# A nanobody interface on a DUF1476 domain-containing protein

The nanobody covered a surface of helices and adjoining loops on a DUF1476 domain-containing protein from Caulobacteraceae, where hydrophobic side chains lay among charged ones. All structures were computed, and every effect on binding was a prediction rather than a measurement.

Target sequence: MSTFDDRERGFERKFALDQEQEFTASVRRNRALGQWAAGLMGLQGGHVDEYAQAVVKSDFELPGDEDVLRKVFEDLKGSGVTITEGEVRMKMAELLAQAREGVRKGD

Starting nanobody: EVQLVESGGGLVQPGRSLTLSCAASGFSFDDYIMGWYRQAPGKQRELVAAIFFGKTYYADSVKGRFTISRDNAKNSIYLQMNSLRPEDTALYYCAAYDIENIRYKYWGQGTQVTVSS

Predicted complex (target, then binder):
Amino acid sequence: MSTFDDRERGFERKFALDQEQEFTASVRRNRALGQWAAGLMGLQGGHVDEYAQAVVKSDFELPGDEDVLRKVFEDLKGSGVTITEGEVRMKMAELLAQAREGVRKGD
Amino acid sequence: EVQLVESGGGLVQPGRSLTLSCAASGFSFDDYIMGWYRQAPGKQRELVAAIFFGKTYYADSVKGRFTISRDNAKNSIYLQMNSLRPEDTALYYCAAYDIENIRYKYWGQGTQVTVSS
Repeated sequence: MSTFDDRERGFERKFALDQEQEFTASVRRNRALGQWAAGLMGLQGGHVDEYAQAVVKSDFELPGDEDVLRKVFEDLKGSGVTITEGEVRMKMAELLAQAREGVRKGD
Repeated sequence: EVQLVESGGGLVQPGRSLTLSCAASGFSFDDYIMGWYRQAPGKQRELVAAIFFGKTYYADSVKGRFTISRDNAKNSIYLQMNSLRPEDTALYYCAAYDIENIRYKYWGQGTQVTVSS
């Protein structure tokens, strides 16, 4: 009896993150997004970290992605980077998937 | 040494109000997202509300009923809980989330809130 319960619980944990894990994944995604955008804008050294932190601080609401998207997209355009809003949105989804996987593994 | 100490929990009737307090010592709130979490028996711990400078977050189940606030002079956060329901019954924890290292760094021991007739 407990063997079947253990397999089911293991399966559920593999496919689902709890709320704390989703929050951590969101923060990791926003930092990674800021680092990525900083690179495209040519920022270097501590300025990369400063921008990434600003991206993290700009979006606190889960699952509110739109404020982060607008900030990053407008900053990229203002810096002369050729990119579409759709491309930023795709990068955000990619980085969120990576962040979720890292949180699931306990990184 | 670093401590987070919750207080203000208790037994109240449905529809009533409570204010929880969390006092921090040994560190400054500036680099942390401060939050209230709760855990009911048999359930996973859940984020109830969080505050970072002027920005706040609320779980859908408590929006419009709960308010988080911060007093830097007292190095404390508060949770004003109005219109309490039996499903709000839980152990409430204060927590500090380290944004620089992207992890939960400090947890309090919790204060019990029980909403029952």

Each candidate was built on the incumbent, the best design so far. Changes were always to the binder, and the residues named as contacts belonged to the target.

## The CDR2 and CDR3 contacts

The first candidate, p.Phe52Gly/p.Phe53Ile/p.Ile102Leu, altered both loops. In CDR2, Phe52 had rested against Lys57 and Phe60, and Phe53 had grazed Lys57; in CDR3, Ile102 had met Val27, Arg28 and Arg31. There was reason to expect weaker binding. No reliable complex emerged, perhaps because glycine left the ring's space empty.

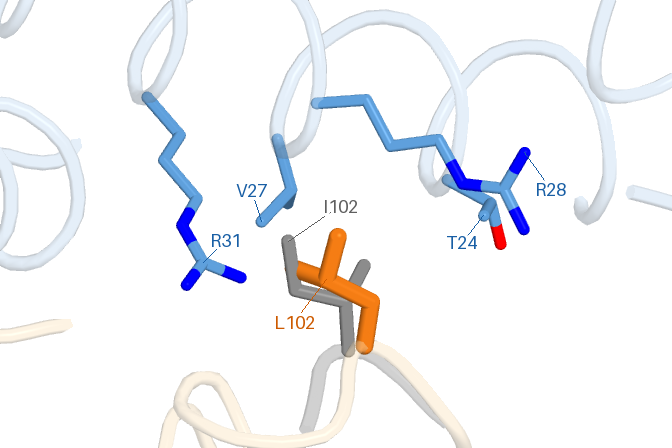
The p.Ile102Leu change, old side chain gray and new orange, with target Val27, Arg28 and Arg31 in blue. Here and below, any dashes link polar atoms that lie close in one sampled model; only those that persist from model to model count as bonds in the text.

The pair p.Phe52Leu/p.Glu100Leu replaced the same ring and a CDR3 glutamate with a backbone hydrogen bond to Arg31. It seemed to diminish predicted affinity. The binder could not be placed with confidence, leaving the cause open.

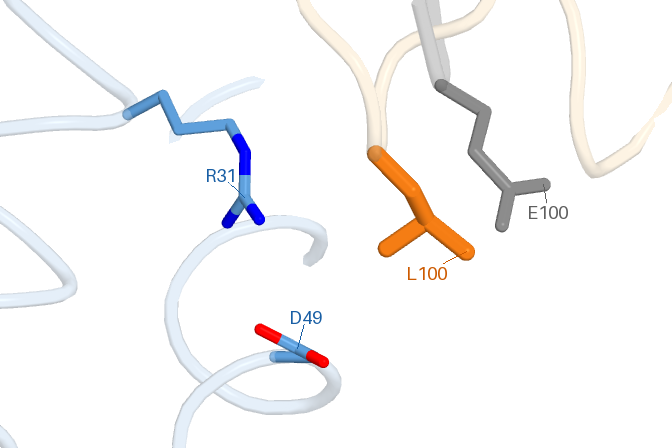
The p.Glu100Leu change near target Arg31 and Asp49.

Before p.Tyr57Leu/p.Tyr97Ala/p.Ile99Leu, Tyr57 in CDR2 had contacted Phe60 and Leu62. In CDR3, Tyr97 had covered Phe23, Thr24 and Val27, hydrogen-bonding to Thr24, while Ile99 had brushed Arg31 and Val56. With these changes present, the hold was expected to loosen. Placement was uncertain, possibly reflecting lost packing surface.

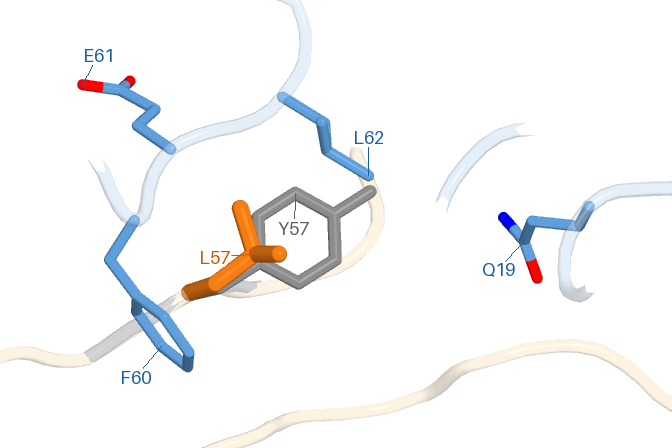
The p.Tyr57Leu change, overlaid on the earlier pose, near target Phe60 and Leu62.

In p.Phe52Arg/p.Tyr97Leu/p.Tyr104Trp, three rings were replaced, their respective partners having included Phe60, Phe23 and Glu20. Modelled affinity roughly held. The binder shifted: Arg52 skimmed Val27 and Asp59, Leu97 grazed Phe23, and Trp104 settled against it. New packing may have offset the lost salt bridge from framework Arg45 to Glu20.

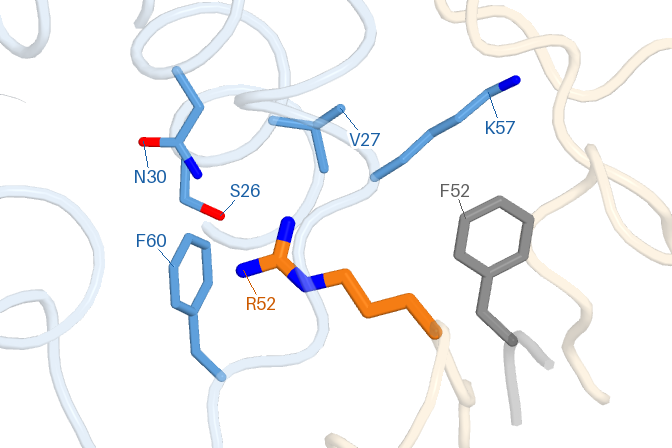
The p.Phe52Arg change with target Val27, Lys57 and Phe60.

The changes p.Phe52Leu/p.Thr56Ala/p.Tyr57Phe involved three neighbours of target Phe60, Thr56 only marginally so. Binding was expected to be neither stronger nor weaker. In a shifted pose, Leu52 retained Phe60, Phe57 reached Phe23 and Ala56 had no stable partner. A ring at position 52 thus appeared dispensable in this setting.

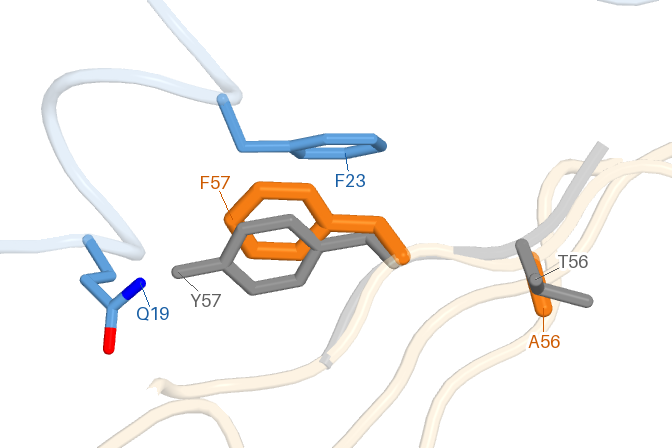
The p.Thr56Ala/p.Tyr57Phe changes near target Gln19 and Phe23, with the old binder overlaid on the new pose.

The pair p.Phe52Gln/p.Lys55Asp replaced two residues lying against Phe60; Lys55 had also hydrogen-bonded to the Ser58 backbone. Computed affinity seemed to fall. No dependable pose resulted, though small polar groups plausibly suited this aromatic surface poorly.

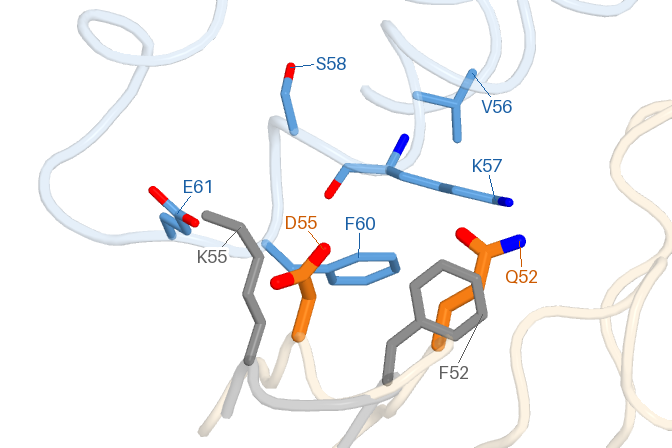
The p.Phe52Gln/p.Lys55Asp changes near target Lys57, Ser58 and Phe60.

In p.Ile33Met/p.Phe52Glu/p.Lys55Ala, those positions changed alongside Ile33 of CDR1, which had touched Phe23 and Phe60. With all three present, the predicted hold loosened. The geometry was unresolved; burying a carboxylate may have been costly.

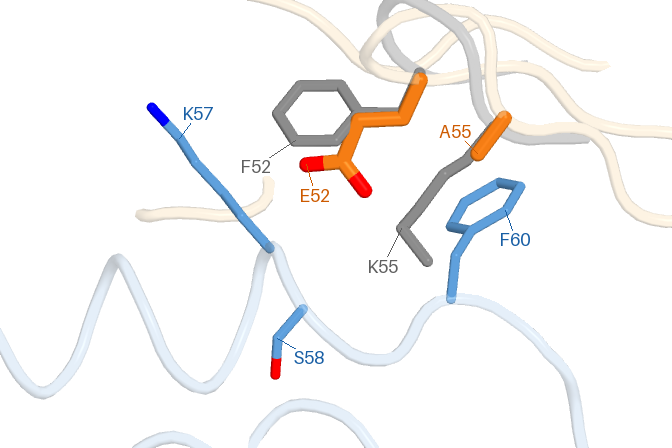
The p.Phe52Glu/p.Lys55Ala changes, overlaid on the earlier pose, near target Lys57, Ser58 and Phe60.

The candidate p.Ile33Met/p.Lys55Gln/p.Glu100Arg altered residues that had contacted Phe23, Ser58 and Arg31, respectively. As a result, modelled affinity decreased. Without a credible pose, repulsion between the new arginine and target Arg31 remained conjecture.

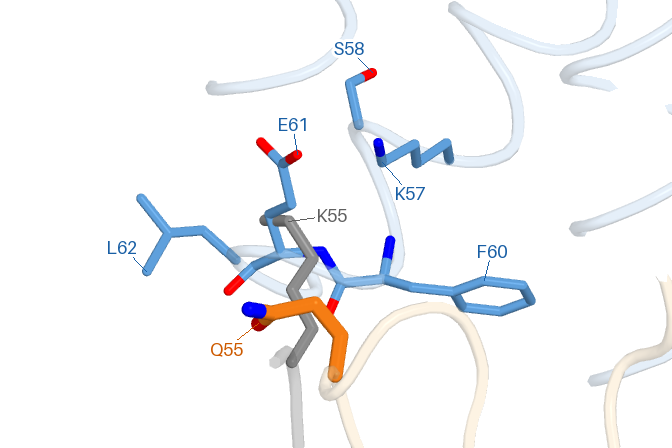
The p.Lys55Gln change near target Ser58 and Phe60.

Before p.Ala50Gly/p.Phe52Val/p.Tyr97His, Ala50 had lightly touched Phe60, while the two rings had covered Phe60 and Phe23. There was reason to expect weaker binding. No convincing arrangement was found; three smaller residues may have filled the interface less well.

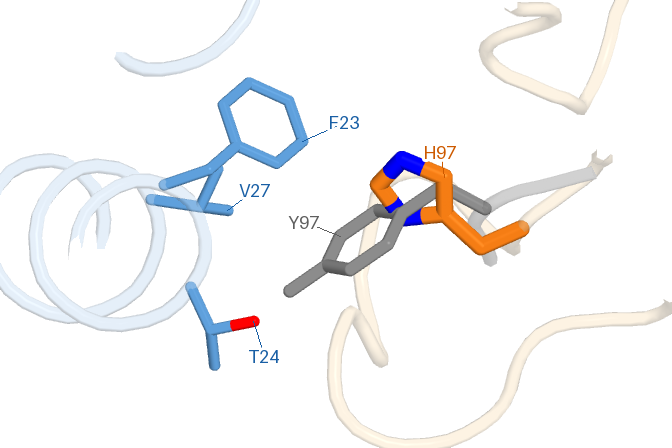
The p.Tyr97His change, overlaid on the earlier pose, near target Phe23, Thr24 and Val27.

## The aromatic patch and the arginine pair

The pair p.Tyr57Asp/p.Ile102Leu replaced the tyrosine beside Phe60 and Leu62 and the isoleucine beside Val27, Arg28 and Arg31. It seemed to leave predicted affinity intact. Asp57 made only glancing contacts, and Leu102 kept both arginines. New packing of binder Leu47 and Ala50 against Phe23 may have compensated.

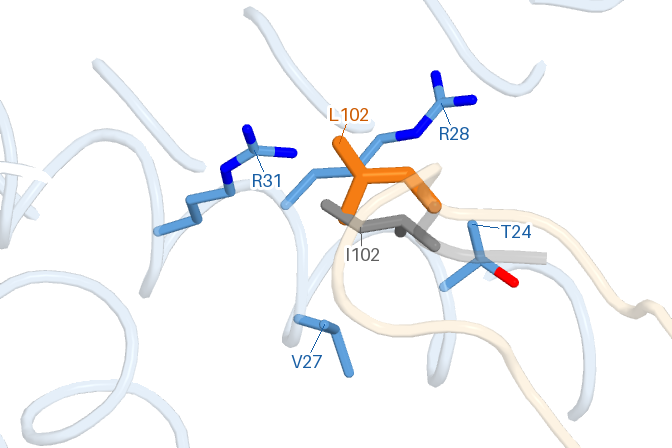
The p.Ile102Leu change near target Val27, Arg28 and Arg31.

In p.Tyr57Phe/p.Tyr97Leu/p.Ile102Leu, the same sites changed along with the tyrosine bonded to Thr24. With these present, the hold was expected to stay similar. The binder moved, bringing Phe57 to Gln19 and Phe23, and Leu102 to Thr24 and Arg28, which perhaps balanced the disengagement of Leu97.

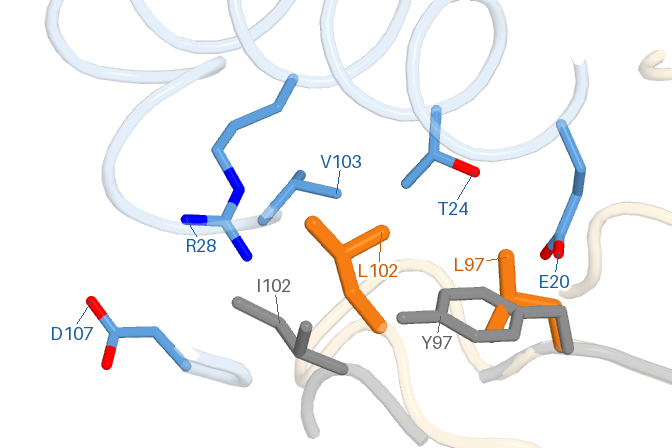
The p.Tyr97Leu/p.Ile102Leu changes near target Thr24 and Arg28, with the old binder overlaid on the new pose.

The simpler p.Tyr97Leu/p.Ile102Leu replaced two neighbours of target Val27. Computed affinity roughly held. Leu97 brushed Phe23, Leu102 met Val27 and Arg28, and binder Ile33, Leu47 and Ala50 gained packing, suggesting that nearby residues could share the tyrosine's role.

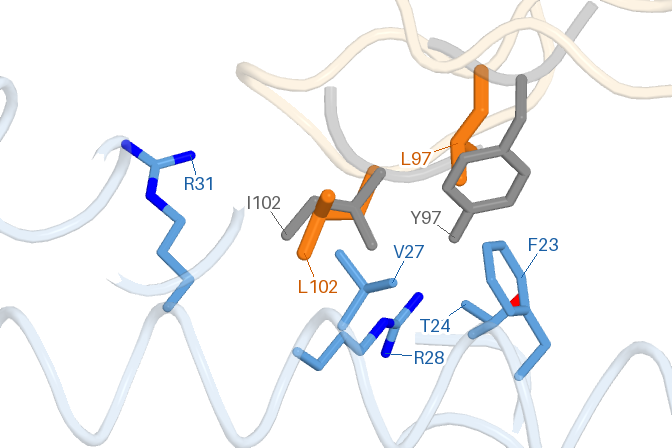
The p.Tyr97Leu/p.Ile102Leu changes near target Phe23, Val27 and Arg28.

The pair p.Tyr57Leu/p.Ile102Glu again replaced the tyrosine on Phe60 and the isoleucine beside the arginines. There was reason to expect much stronger binding, and this candidate displaced the starting design as incumbent. Glu102 formed salt bridges with Arg28 and Arg31 and a backbone hydrogen bond to Arg28, while Leu57 lay against Phe23 and Phe60. Pairing two positive charges that a hydrocarbon could only lean on was the likeliest explanation, although neither change was tested alone.

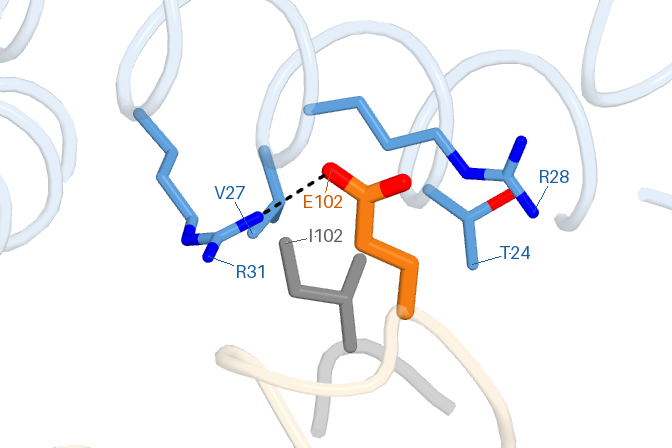
The p.Ile102Glu change near target Arg28 and Arg31.

## The CDR2 turn and the rim

In p.Gly54Lys/p.Leu57Tyr/p.Asn101Thr, only Leu57 had held steady contacts, with Phe23 and Phe60. With these changes present, the hold was predicted to loosen greatly. Tyr57 hydrogen-bonded to Gln19 and retained Phe23, whereas Lys54 and Thr101 found no lasting partner. Binder Leu47 lost its backbone bond to Gln19, but the contacts did not clearly explain so large a decline.

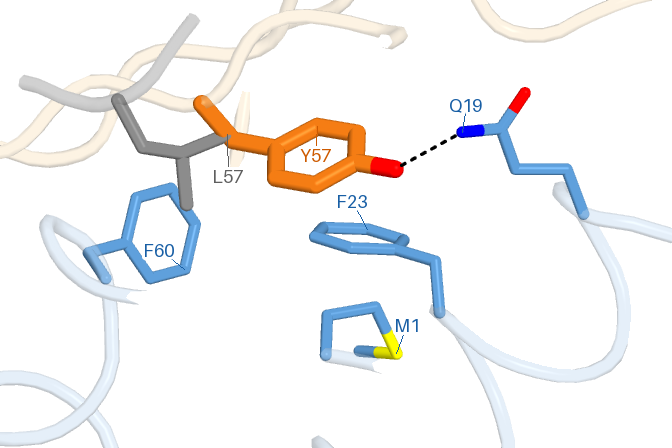
The p.Leu57Tyr change near target Gln19, Phe23 and Phe60.

Before p.Asp31Tyr/p.Phe53Ile/p.Gly54Lys, Phe53 had leaned on Lys57, while Gly54 and Asp31 of CDR1 had lacked stable contacts. Modelled affinity seemed to diminish sharply. Ile53 kept Lys57, Tyr31 grazed Gln53, and Lys54 remained unpaired. Lysine at position 54 was common to this candidate and the previous one, suggesting that the turn needed glycine's backbone freedom.

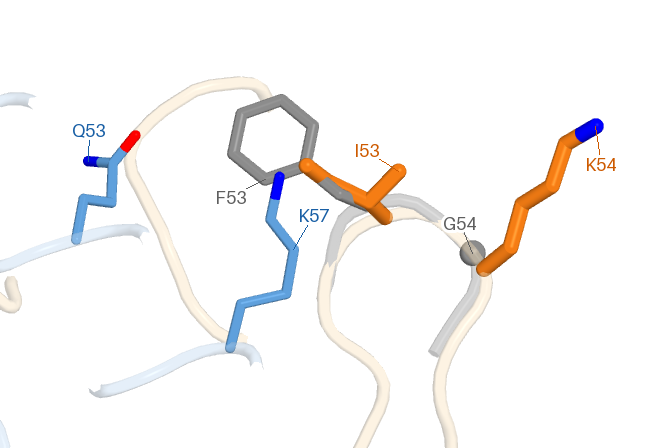
The p.Phe53Ile/p.Gly54Lys changes near target Gln53 and Lys57.

The combination p.Asp31Tyr/p.Leu57Tyr/p.Asn101Thr replaced the leucine on Phe23 and Phe60 and two residues without steady partners. As a result, predicted affinity increased, and all three changes joined Glu102 in the new incumbent. Tyr57 hydrogen-bonded to Gln19 and spanned Phe23, Phe60 and Pro63; Tyr31 brushed Gln53, and Thr101 stayed free. Binder Thr56 and Tyr104 gained hydrogen bonds to Glu61 and Glu20, respectively. A ring with a polar tip probably suited position 57, and the contrast with p.Gly54Lys/p.Leu57Tyr/p.Asn101Thr further implicated Lys54, though Tyr31 also differed.

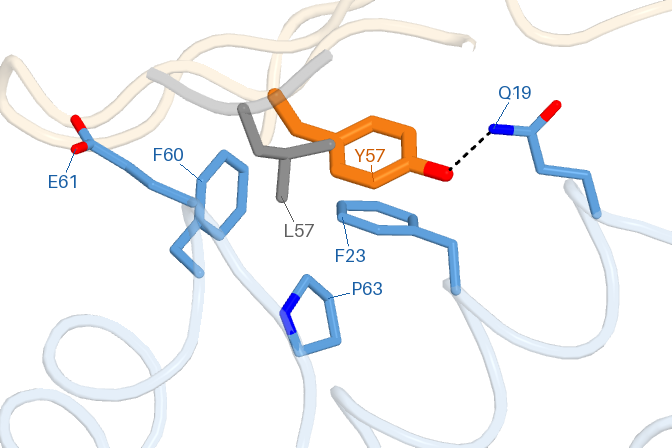
The p.Leu57Tyr change near target Gln19, Phe23, Phe60 and Pro63.

## The helical faces

Before p.Phe53Val/p.Tyr97Met, Phe53 had covered Gln53 and Lys57, and Tyr97 had touched Thr24 and hydrogen-bonded to Arg28. Much weaker binding was to be expected. Val53 kept only Lys57, and Met97 only Thr24. Reduced packing, lost hydrogen bonding and the approach of binder Arg103 to the similarly charged Arg28 may all have contributed.

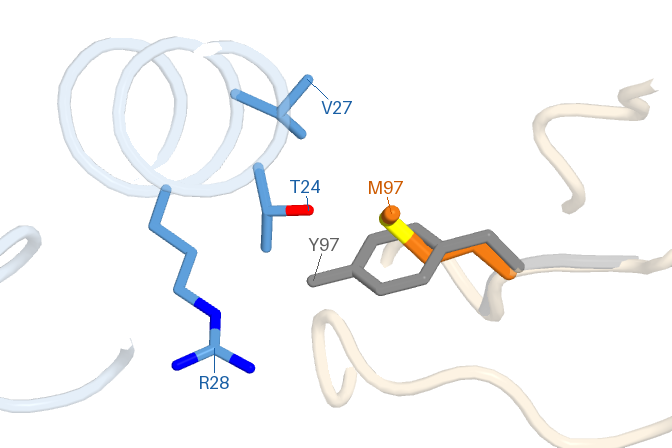
The p.Tyr97Met change near target Thr24, Val27 and Arg28.

In p.Thr56Ala/p.Glu100Leu/p.Glu102Leu, Thr56 and Glu100 had made backbone bonds to Glu61 and Arg31, and Glu102 had bridged both arginines. The changes seemed to diminish computed affinity. Ala56 and Leu100 preserved their backbone bonds, and Leu100 lay against Asp49, relieving a close pairing of negative charges. Leu102 still touched the arginines, but losing the salt bridges probably outweighed that relief.

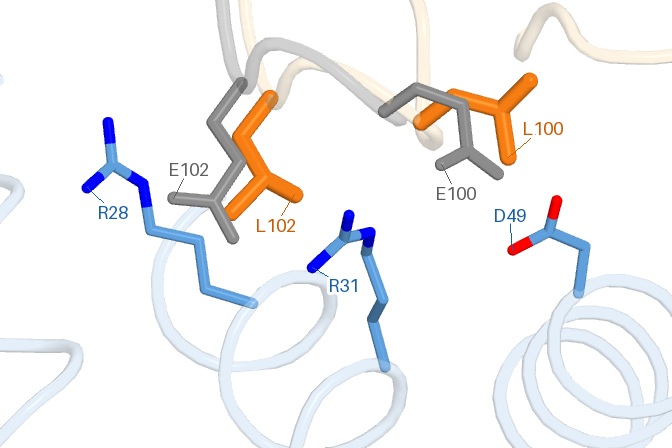
The p.Glu100Leu/p.Glu102Leu changes near target Arg28, Arg31 and Asp49.

The candidate p.Phe52Met/p.Phe53Leu/p.Tyr97Met replaced two rings that had together covered Gln53, Val56, Lys57 and Phe60, and the tyrosine bonded to Arg28. With these present, the predicted hold loosened markedly. No trustworthy pose emerged; flexible chains may have substituted poorly for broad rings.

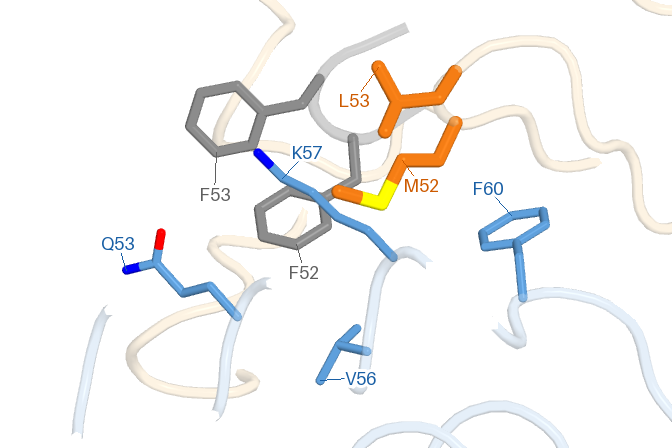
The p.Phe52Met/p.Phe53Leu changes near target Gln53, Val56, Lys57 and Phe60.

## The whole interface

The best design carried p.Asp31Tyr/p.Asn101Thr/p.Ile102Glu, position 57 having returned to tyrosine. It was predicted to bind far better than the starting nanobody, with moderate confidence in the modelled interface.

Final nanobody: EVQLVESGGGLVQPGRSLTLSCAASGFSFDYYIMGWYRQAPGKQRELVAAIFFGKTYYADSVKGRFTISRDNAKNSIYLQMNSLRPEDTALYYCAAYDIETERYKYWGQGTQVTVSS

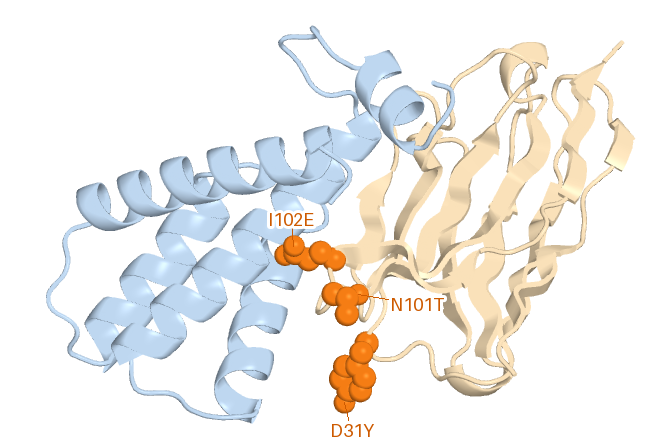
The final complex, with the target pale blue, the binder pale orange and side chains differing from the start as orange spheres.

The predictions favored a carboxylate at binder position 102, facing target Arg28 and Arg31, and hydrophobic cover for target Phe23 and Phe60 from binder Ile33, Leu47, Ala50, Phe52 and Tyr57. Binder Arg45 and Tyr104 supplied polar partners for target Glu20. Position 57 accepted several side chains, with tyrosine adding a bond to Gln19, whereas binder Tyr31 and Thr101 had no clear contact role.

Once Glu102 was present, the predictions also favored keeping the binder's rings at 53 and 97 and its glycine at 54. They argued against lysine at 54, leucine in place of Glu102, and most combinations that removed Phe52. Because every candidate combined changes, each of these preferences remained an inference.